# Shaping a minibinder against glutathione transferase

This site on glutathione transferase from Rhabditida poses a mixed chemical problem. Leucines and aromatic rings lie among charged side chains and loops with exposed backbone, so a binder must cover greasy surfaces while also satisfying the polar groups beside them.

Target sequence: MPTYKLYYFQGRGRAEHIRQIFKLAGKEFEDVVLTHESWPSYKDDMPLYQVPVLEVDGVKIGQTLAISRFLGRQFGMAGKNDLEAAKIDMLGDLIQDLSVADGVKEWPYVLLGRKEANKEDYFREKVRPQIEKFAPLVEKFLLGNGLLVGDNVTWVDVFAAEYFSKFVDYGEKDCLEAYPRLLELVARIHNIPAIKKHIEERPATLA

Starting design, a helical minibinder of 77 residues: GIPELERQLEIVFALMKLYWRKYVAAGGDPDALPDDIAAGSSDPEQPASIYYALVELHNELLTLRKEARKREAERRQ

Predicted starting complex, target first:
């Protein structure tokens, strides 16, 4: 069985859904939590000088979605055929587009106190319009069974649930109330016993 | 209790903002990602180190608040 290490800072950020993919699969990994003090000694060994990084038997893979697709294939969470895999990739890329949209890209820096803004005003004015643009696109793809693709949970269901839950957790509690099927996906994924236990036990963080 | 934790969170966040401004004023990159800031940078190192220590403290306070809220919810059952 492969040895897995995940390198990231403390927090949800770009790595939390990866932790949840491991928990859902029942697979062990080492969560290597970097600090401001330790990062300089790791940076040059990271393939793109950035985190998250997944190390698999000594081989390092960067980029959040590349890691997600890889683990999806390893754990049987990447669809049952090429067409399902393509739809999963499409939705992952759509959520990534939201994450770098104007306003949303900078939102973590507001949460971290790096960008001067009132948190509530910023969310309402800069983040919420992007949710209103992208959430209906994602919700449109939810099937009758409440999943995004196929008959079983895939990595993109986990990614969507984690990503959209951040708007509720760090932004406004009602920001997804117009998208009840998306809220149902979030609840479904976060109530899977292994994920629920992980969420209950993880530290609370700013971002 | 929870009201005291809320007050502490507000104070720590204000200090985080202050030390990030000091980092930028000392020549730090205002757009640096968490994984781009080097601990060994001489001019902005002290404000950056203090900022990250305050982030860790803020996260500890958030975790304490999460645990306190859980205990209050259990008592209401």
């Amino acid at each position: 069985m492969p040895t897995y290490k995940l390198y990231y800072f403390q927090g949800r950020g770009r790595a939390e859904h990866i932790r949840q993919i491991f928990k859902l699969a029942g697979k062990e990994f080492e969560d290597v939590v970097l600090t401001h003090e330790s990062w300089p000694s790791y940076k040059d060994d990271m393939p793109l000088y950035q985190v998250p990084v997944l190390e698999v038997d000594g081989v390092k893979i960067g980029q959040t979605l590349a890691i997600s697709r890889f683990l999806g294939r390893q754990f049987g969470m990447a669809g049952k055929n090429d067409l399902e895999a393509a739809k999963i990739d499409m939705l992952g890329d759509l959520i990534q587009d939201l994450s770098v949209a104007d306003g949303v890209k900078e939102w973590p820096y507001v949460l971290l106190g790096r960008k001067e803004a009132n948190k509530e005003d910023y969310f309402r004015e800069k983040v919420r319009p992007q949710i209103e643009k992208f959430a209906p696109l994602v919700e449109k793809f939810l099937l009758g069974n409440g999943l995004l693709v196929g008959d079983n949970v895939t990595w993109v269901d986990v990614f969507a649930a984690e990503y959209f839950s951040k708007f509720v957790d760090y932004g406004e509690k009602d920001c997804l109330e117009a998208y009840p099927r998306l809220l149902e996906l979030v609840a479904r994924i976060h109530n899977i016993p292994a994920i629920k236990k992980h969420i209950e036990e993880r530290p609370a963080t700013l971002a | 209790g929870i009201p005291e934790l809320e007050r502490q969170l507000e104070i720590v966040f204000a200090l985080m903002k202050l030390y990030w401004r000091k980092y930028v004023a000392a020549g730090g990159d205002p757009d640096a990602l968490p994984d781009d800031i080097a601990a060994g940078s001489s001019d902005p190192e002290q404000p950056a180190s203090i900022y990250y220590a305050l982030v860790e403290l803020h996260n500890e306070l958030l975790t304490l608040r999460k645990e306190a809220r859980k205990r209050e919810a259990e008592r209401r059952q």

All structures and changes in binding here come from computation, not measurement. Each trial makes one or two replacements in the reference, meaning the best design so far, and these carry forward only if predicted binding improves. Replacements are always in the binder, and target residues are identified as such.

## Helix 2 and the preceding loop

Q: D35 lies against target F9 and W39, with a backbone hydrogen bond to the latter, while S49 in helix 3 grazes target H36. Is this binder improved by D35A with S49A?

A: It appears not; predicted binding hardly changes. A35 rests on target W39 and K43, and A49 remains peripheral. Neither original side chain seems to contribute much here.

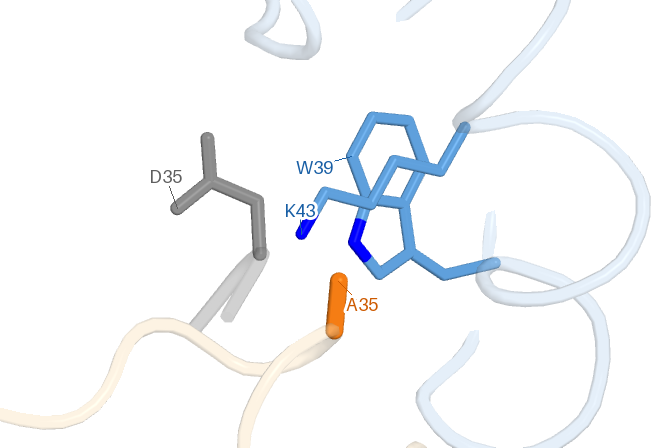
D35A near target W39 and K43, with the old binder overlaid on the new pose, the old side chain gray, the new one orange and target residues blue. In every panel, a dashed line is a polar contact in that particular model; the description keeps to bonds found in a majority of the models.

Q: In the loop, D31 brushes target Y109 and A32 makes a backbone hydrogen bond to target R114. Does D31L with A32R represent an improvement?

A: No; modelled binding is neither better nor worse. L31 gains a backbone hydrogen bond to target Y109, while R32 loses the one to target R114, so the changes may cancel.

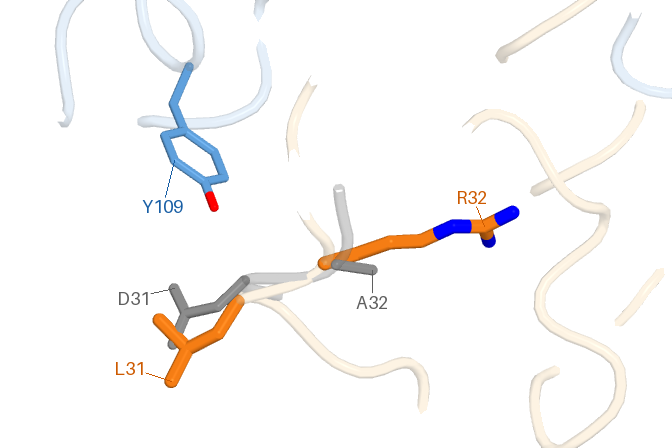
D31L and A32R beside target Y109.

## The contact faces of helices 1 and 3

Q: D35 contacts target F9 and W39, and L62 in helix 3 covers target A204, T205 and L206. Does D35R with L62V give a tighter or a looser binder than the reference?

A: Far looser, by prediction. R35 keeps only target W39, and V62 only target A204. Valine may be too short to cover the target's tail, and arginine may sit poorly near target R14 and K43, but the trial cannot separate these effects.

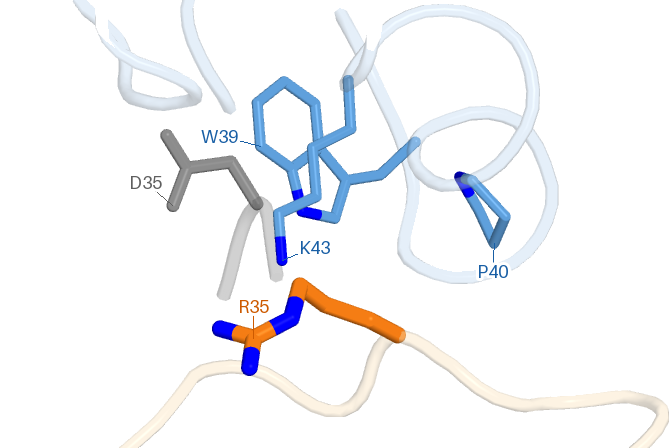
D35R near target W39, P40 and K43, with the old binder overlaid on the new pose.

Q: W20 in helix 1 leans on target R114, while D36 in helix 2 skims target W39 and K43. Is the variant with W20D and D36W a stronger binder?

A: No, it is predicted to bind about as well. D20 forms a salt bridge with target R114, and W36 makes little contact. Binder R21 loses its bridge to target E116, one of several shifts that may offset the gain.

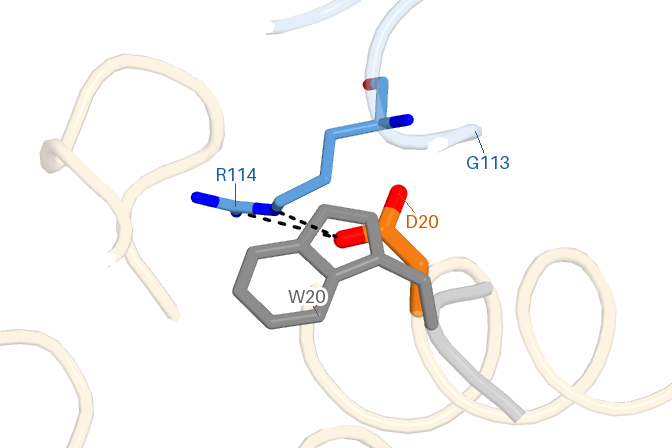
W20D beside target G113 and R114.

Q: F13 in helix 1 nestles against target L111, L112, G113 and K119, while E56 in helix 3 sits near the like charge of target E37. How should F13V with E56N be ranked?

A: Far below the reference in predicted binding. Neither new residue holds a steady contact. Losing the broad phenylalanine surface probably outweighs any relief from repulsion, although neither replacement is tested alone.

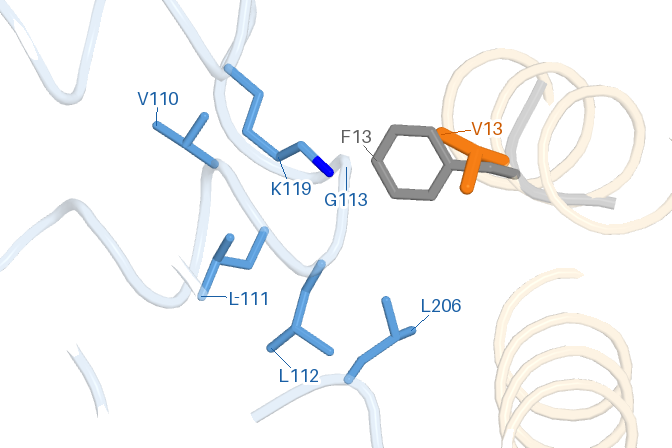
F13V with target L111, L112, G113 and K119.

Q: I37 in helix 2 rests on target H36, and E56 again lies near the acidic target E37. Is the binder improved by I37V with E56Y?

A: It appears so; predicted binding improves, and this variant becomes the reference. V37 only grazes target H36, but Y56 lies against target T35 and hydrogen bonds to the backbone of target H36. Exchanging a repulsive charge for a ring with a polar tip is a plausible explanation, though the gain belongs to the pair.

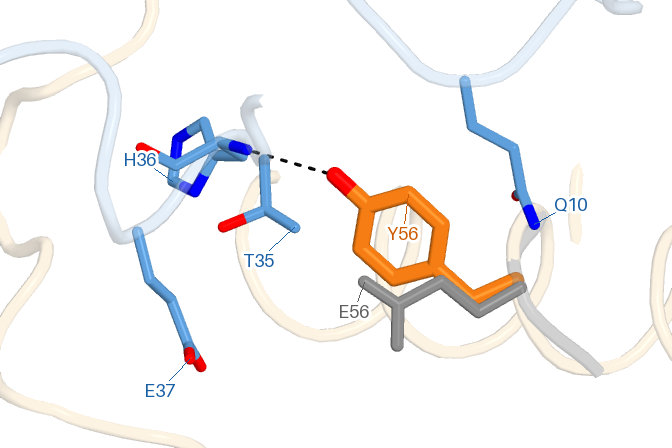
E56Y among target Q10, T35, H36 and E37.

## Helix 2 and the target's aromatic rings

Q: In this reference, P34 in helix 2 touches target F9. Does P34Q represent an improvement in binding?

A: No; the prediction is essentially unchanged. Q34 also touches target F9, suggesting that this contact does not require proline's rigid ring.

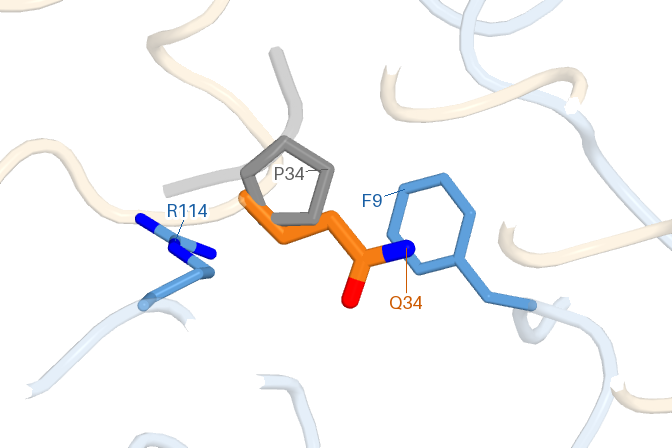
P34Q with target F9 and R114.

Q: D35 now contacts target W39 and K43, making a hydrogen bond to the first and a salt bridge to the second. Is the D35E variant a tighter or a looser binder?

A: Tighter, as modelled, and D35E joins I37V and E56Y in the reference. E35 forms a salt bridge with target R14, fits against target F9, W39, Q50 and V51, and makes hydrogen bonds involving backbone to target W39 and V51. Binder P30 also gains a backbone hydrogen bond to target R114. Since the charge is unchanged, the likely cause is reach: an extra methylene carries the carboxylate to new partners.

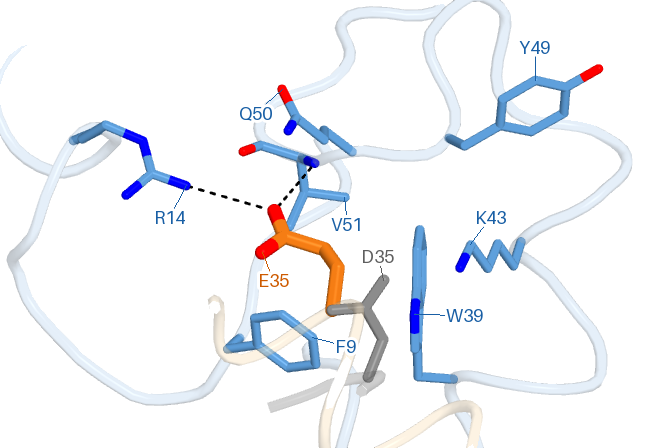
D35E among target F9, R14, W39, K43, Q50 and V51.

## Around the target's G113 loop and H36

Q: K17 in helix 1 lies against target G113, and P34 against target F9. Does K17Q with P34Q make a stronger binder?

A: No, it is expected to bind about as well. Each glutamine keeps its predecessor's contact, which may explain the tolerance. Binder Y56 loses a hydrogen bond to target H36 at no evident cost.

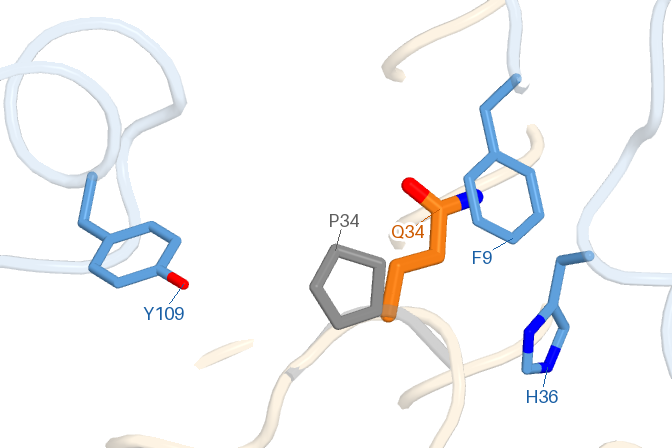
P34Q with target F9, H36 and Y109.

Q: K17 touches target G113, while A39 in helix 2 lightly brushes target W39, P40 and K43. Where does K17F with A39K rank?

A: Below the reference in computed binding. F17 shifts onto target K115 and E116, and K39 finds no lasting partner. The ring may suit this charged patch poorly, or the added lysine may be repelled by target K43; either could be responsible.

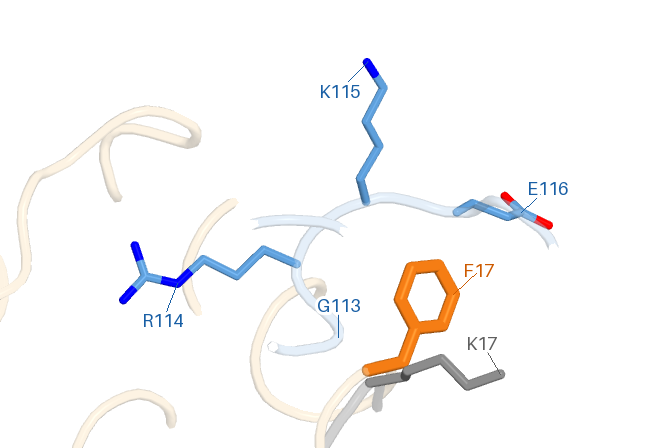
K17F beside target G113, R114, K115 and E116.

Q: Y52 in helix 3 sits against target H36. Is the binder improved by Y52M?

A: It appears not; predicted binding worsens. M52 still touches the histidine, but binder P30 loses its backbone hydrogen bond to target R114. A flat, rigid ring may support this region better than a flexible chain.

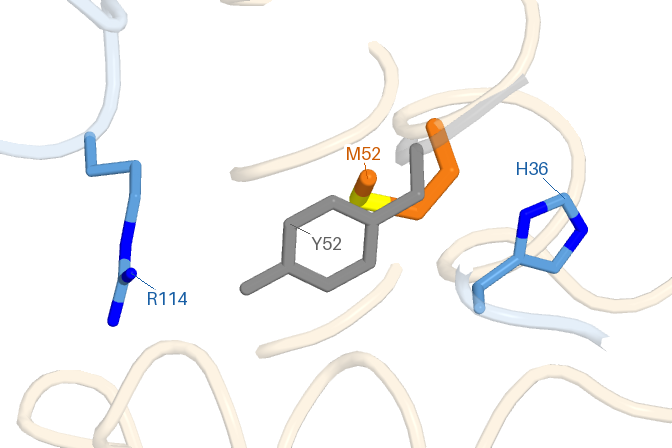
Y52M with target H36 and R114.

Q: K17 rests on target G113. Does K17Q alone represent an improvement?

A: No; computed binding is neither better nor worse. Q17 keeps the same contact, so the positive charge seems dispensable.

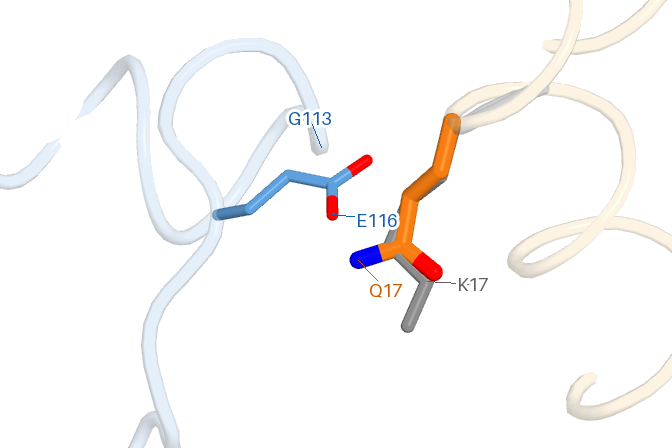
K17Q near target G113 and E116.

## Around target R14 and R114

Q: E35 pairs with target R14 and contacts target F9, W39, Q50 and V51. Relative to the reference, is E35A tighter or looser?

A: Looser, according to the prediction. A35 only rests on target W39, and binder P30 and P34 lose contacts too. Alanine's earlier tolerance, in place of aspartate, probably reflects how much less the shorter acid has to lose.

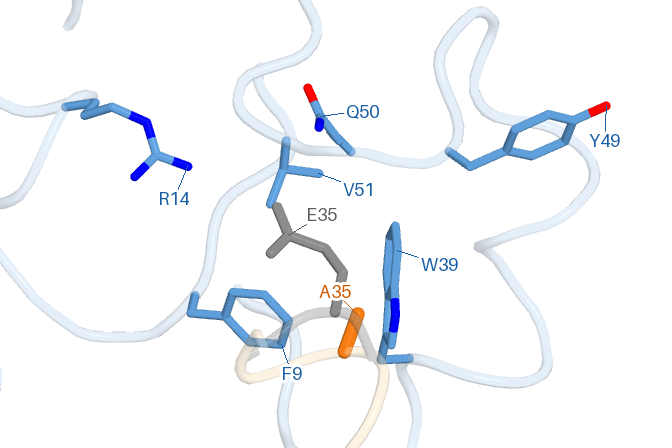
E35A among target F9, R14, W39, Q50 and V51.

Q: W20 lies on target R114 and hydrogen bonds to its backbone, while P34 touches target F9. Is the variant with W20F and P34Q a stronger binder?

A: No, it is predicted to be weaker. Both new residues keep their partners, but phenylalanine lacks tryptophan's ring NH and loses that hydrogen bond. Binder P30 also loses its bond to target R114, which may further loosen the hold on this loop.

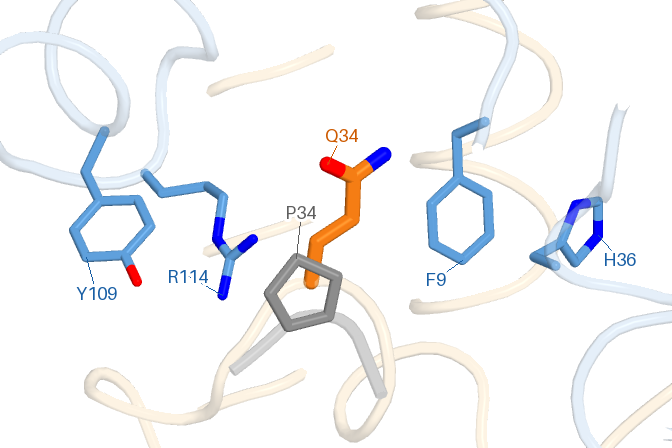
P34Q with target F9, H36, Y109 and R114.

Q: With W20 still covering target R114 and bonding to its backbone, how should W20F alone be ranked?

A: Level with the reference in predicted binding. F20 again loses the hydrogen bond, but binder P30 keeps its own, and binder A32, L33 and A38 gain contacts. The preceding setback thus seems to arise from combining two individually tolerated replacements.

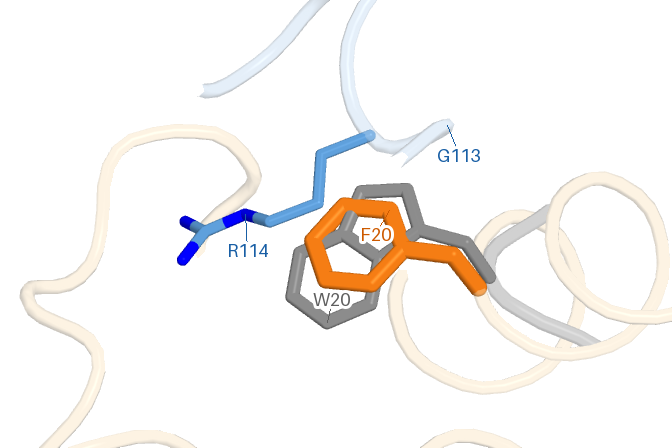
W20F beside target G113 and R114.

## The edges of the interface

Q: S49 in helix 3 has no consistent contact with the target in this reference. Is the binder improved by S49D?

A: It appears not; modelled binding stays about the same. D49 hydrogen bonds to target H36 while binder Y56 gives up a bond to that histidine, so one interaction may simply substitute for another.

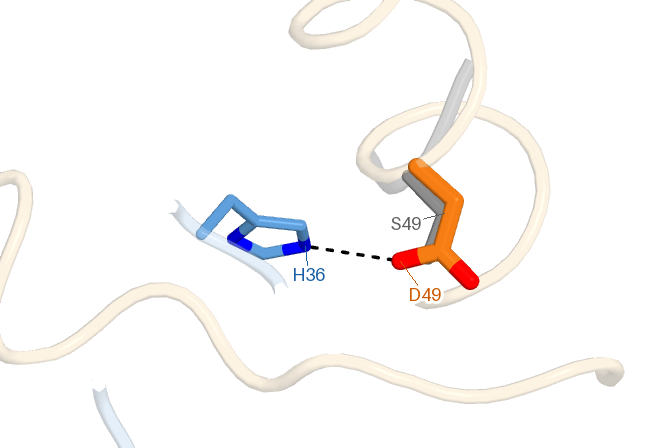
S49D beside target H36.

Q: P34 lies against target F9. Does P34Q alone represent an improvement now that the reference carries E35?

A: No; predicted binding neither rises nor falls. Q34 preserves the contact, and its amide apparently finds nothing useful to add.

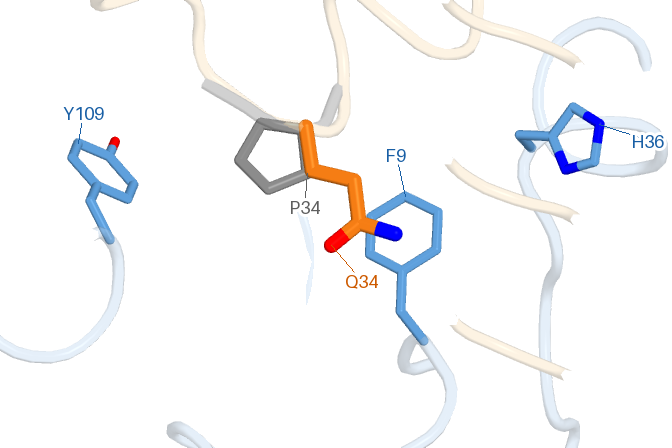
P34Q near target F9, H36 and Y109.

Q: L33 in the loop makes only glancing contact with target Q50 and Y109. Is the L33E variant tighter or looser?

A: Neither; expected affinity about matches the reference. E33 gains a hydrogen bond to target Y109, while binder Y56 loses one to target H36. That trade, or competition from water, may explain the lack of gain.

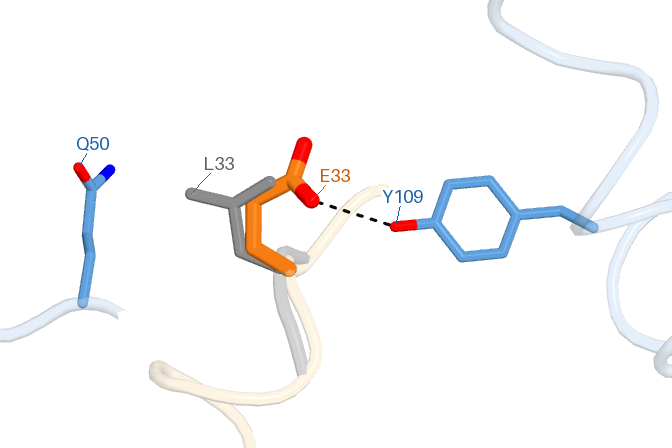
L33E with target Q50 and Y109.

## The interface as a whole

The best design carries D35E, I37V and E56Y. It is predicted to bind far better than the start, and its interface is modelled with confidence.

Final sequence: GIPELERQLEIVFALMKLYWRKYVAAGGDPDALPEDVAAGSSDPEQPASIYYALVYLHNELLTLRKEARKREAERRQ

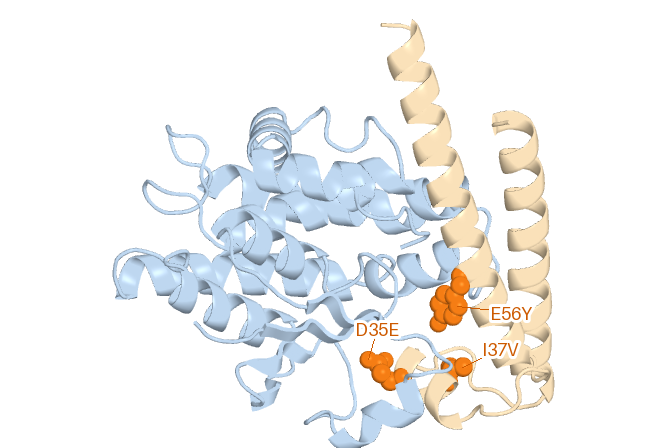
The whole final complex, with the target pale blue, the binder pale orange and side chains that differ from the start as orange spheres.

The predictions most clearly favor glutamate at binder position 35, long enough to reach target R14 and the backbone of target V51. Against target H36, they prefer tyrosine to methionine at position 52. Paired replacements give less direct support for tyrosine at 56, a large hydrophobic ring at 13 against target L111 and L112, and leucine at 62 along the target's tail. Binder N59, T63 and K66 hydrogen bond to backbone in that tail region, although no trial tests them.

Positions 17, 20, 33, 34 and 49 each tolerate a replacement, but extra hydrogen bonds at the edges bring no predicted gain. The predictions favor avoiding a short side chain at 35 and, more tentatively, an acid at 56 near target E37 or smaller residues at 13 and 62. They also disfavor K17F with A39K, and W20F with P34Q, a pair that weakens modelled binding even though each replacement is tolerated alone.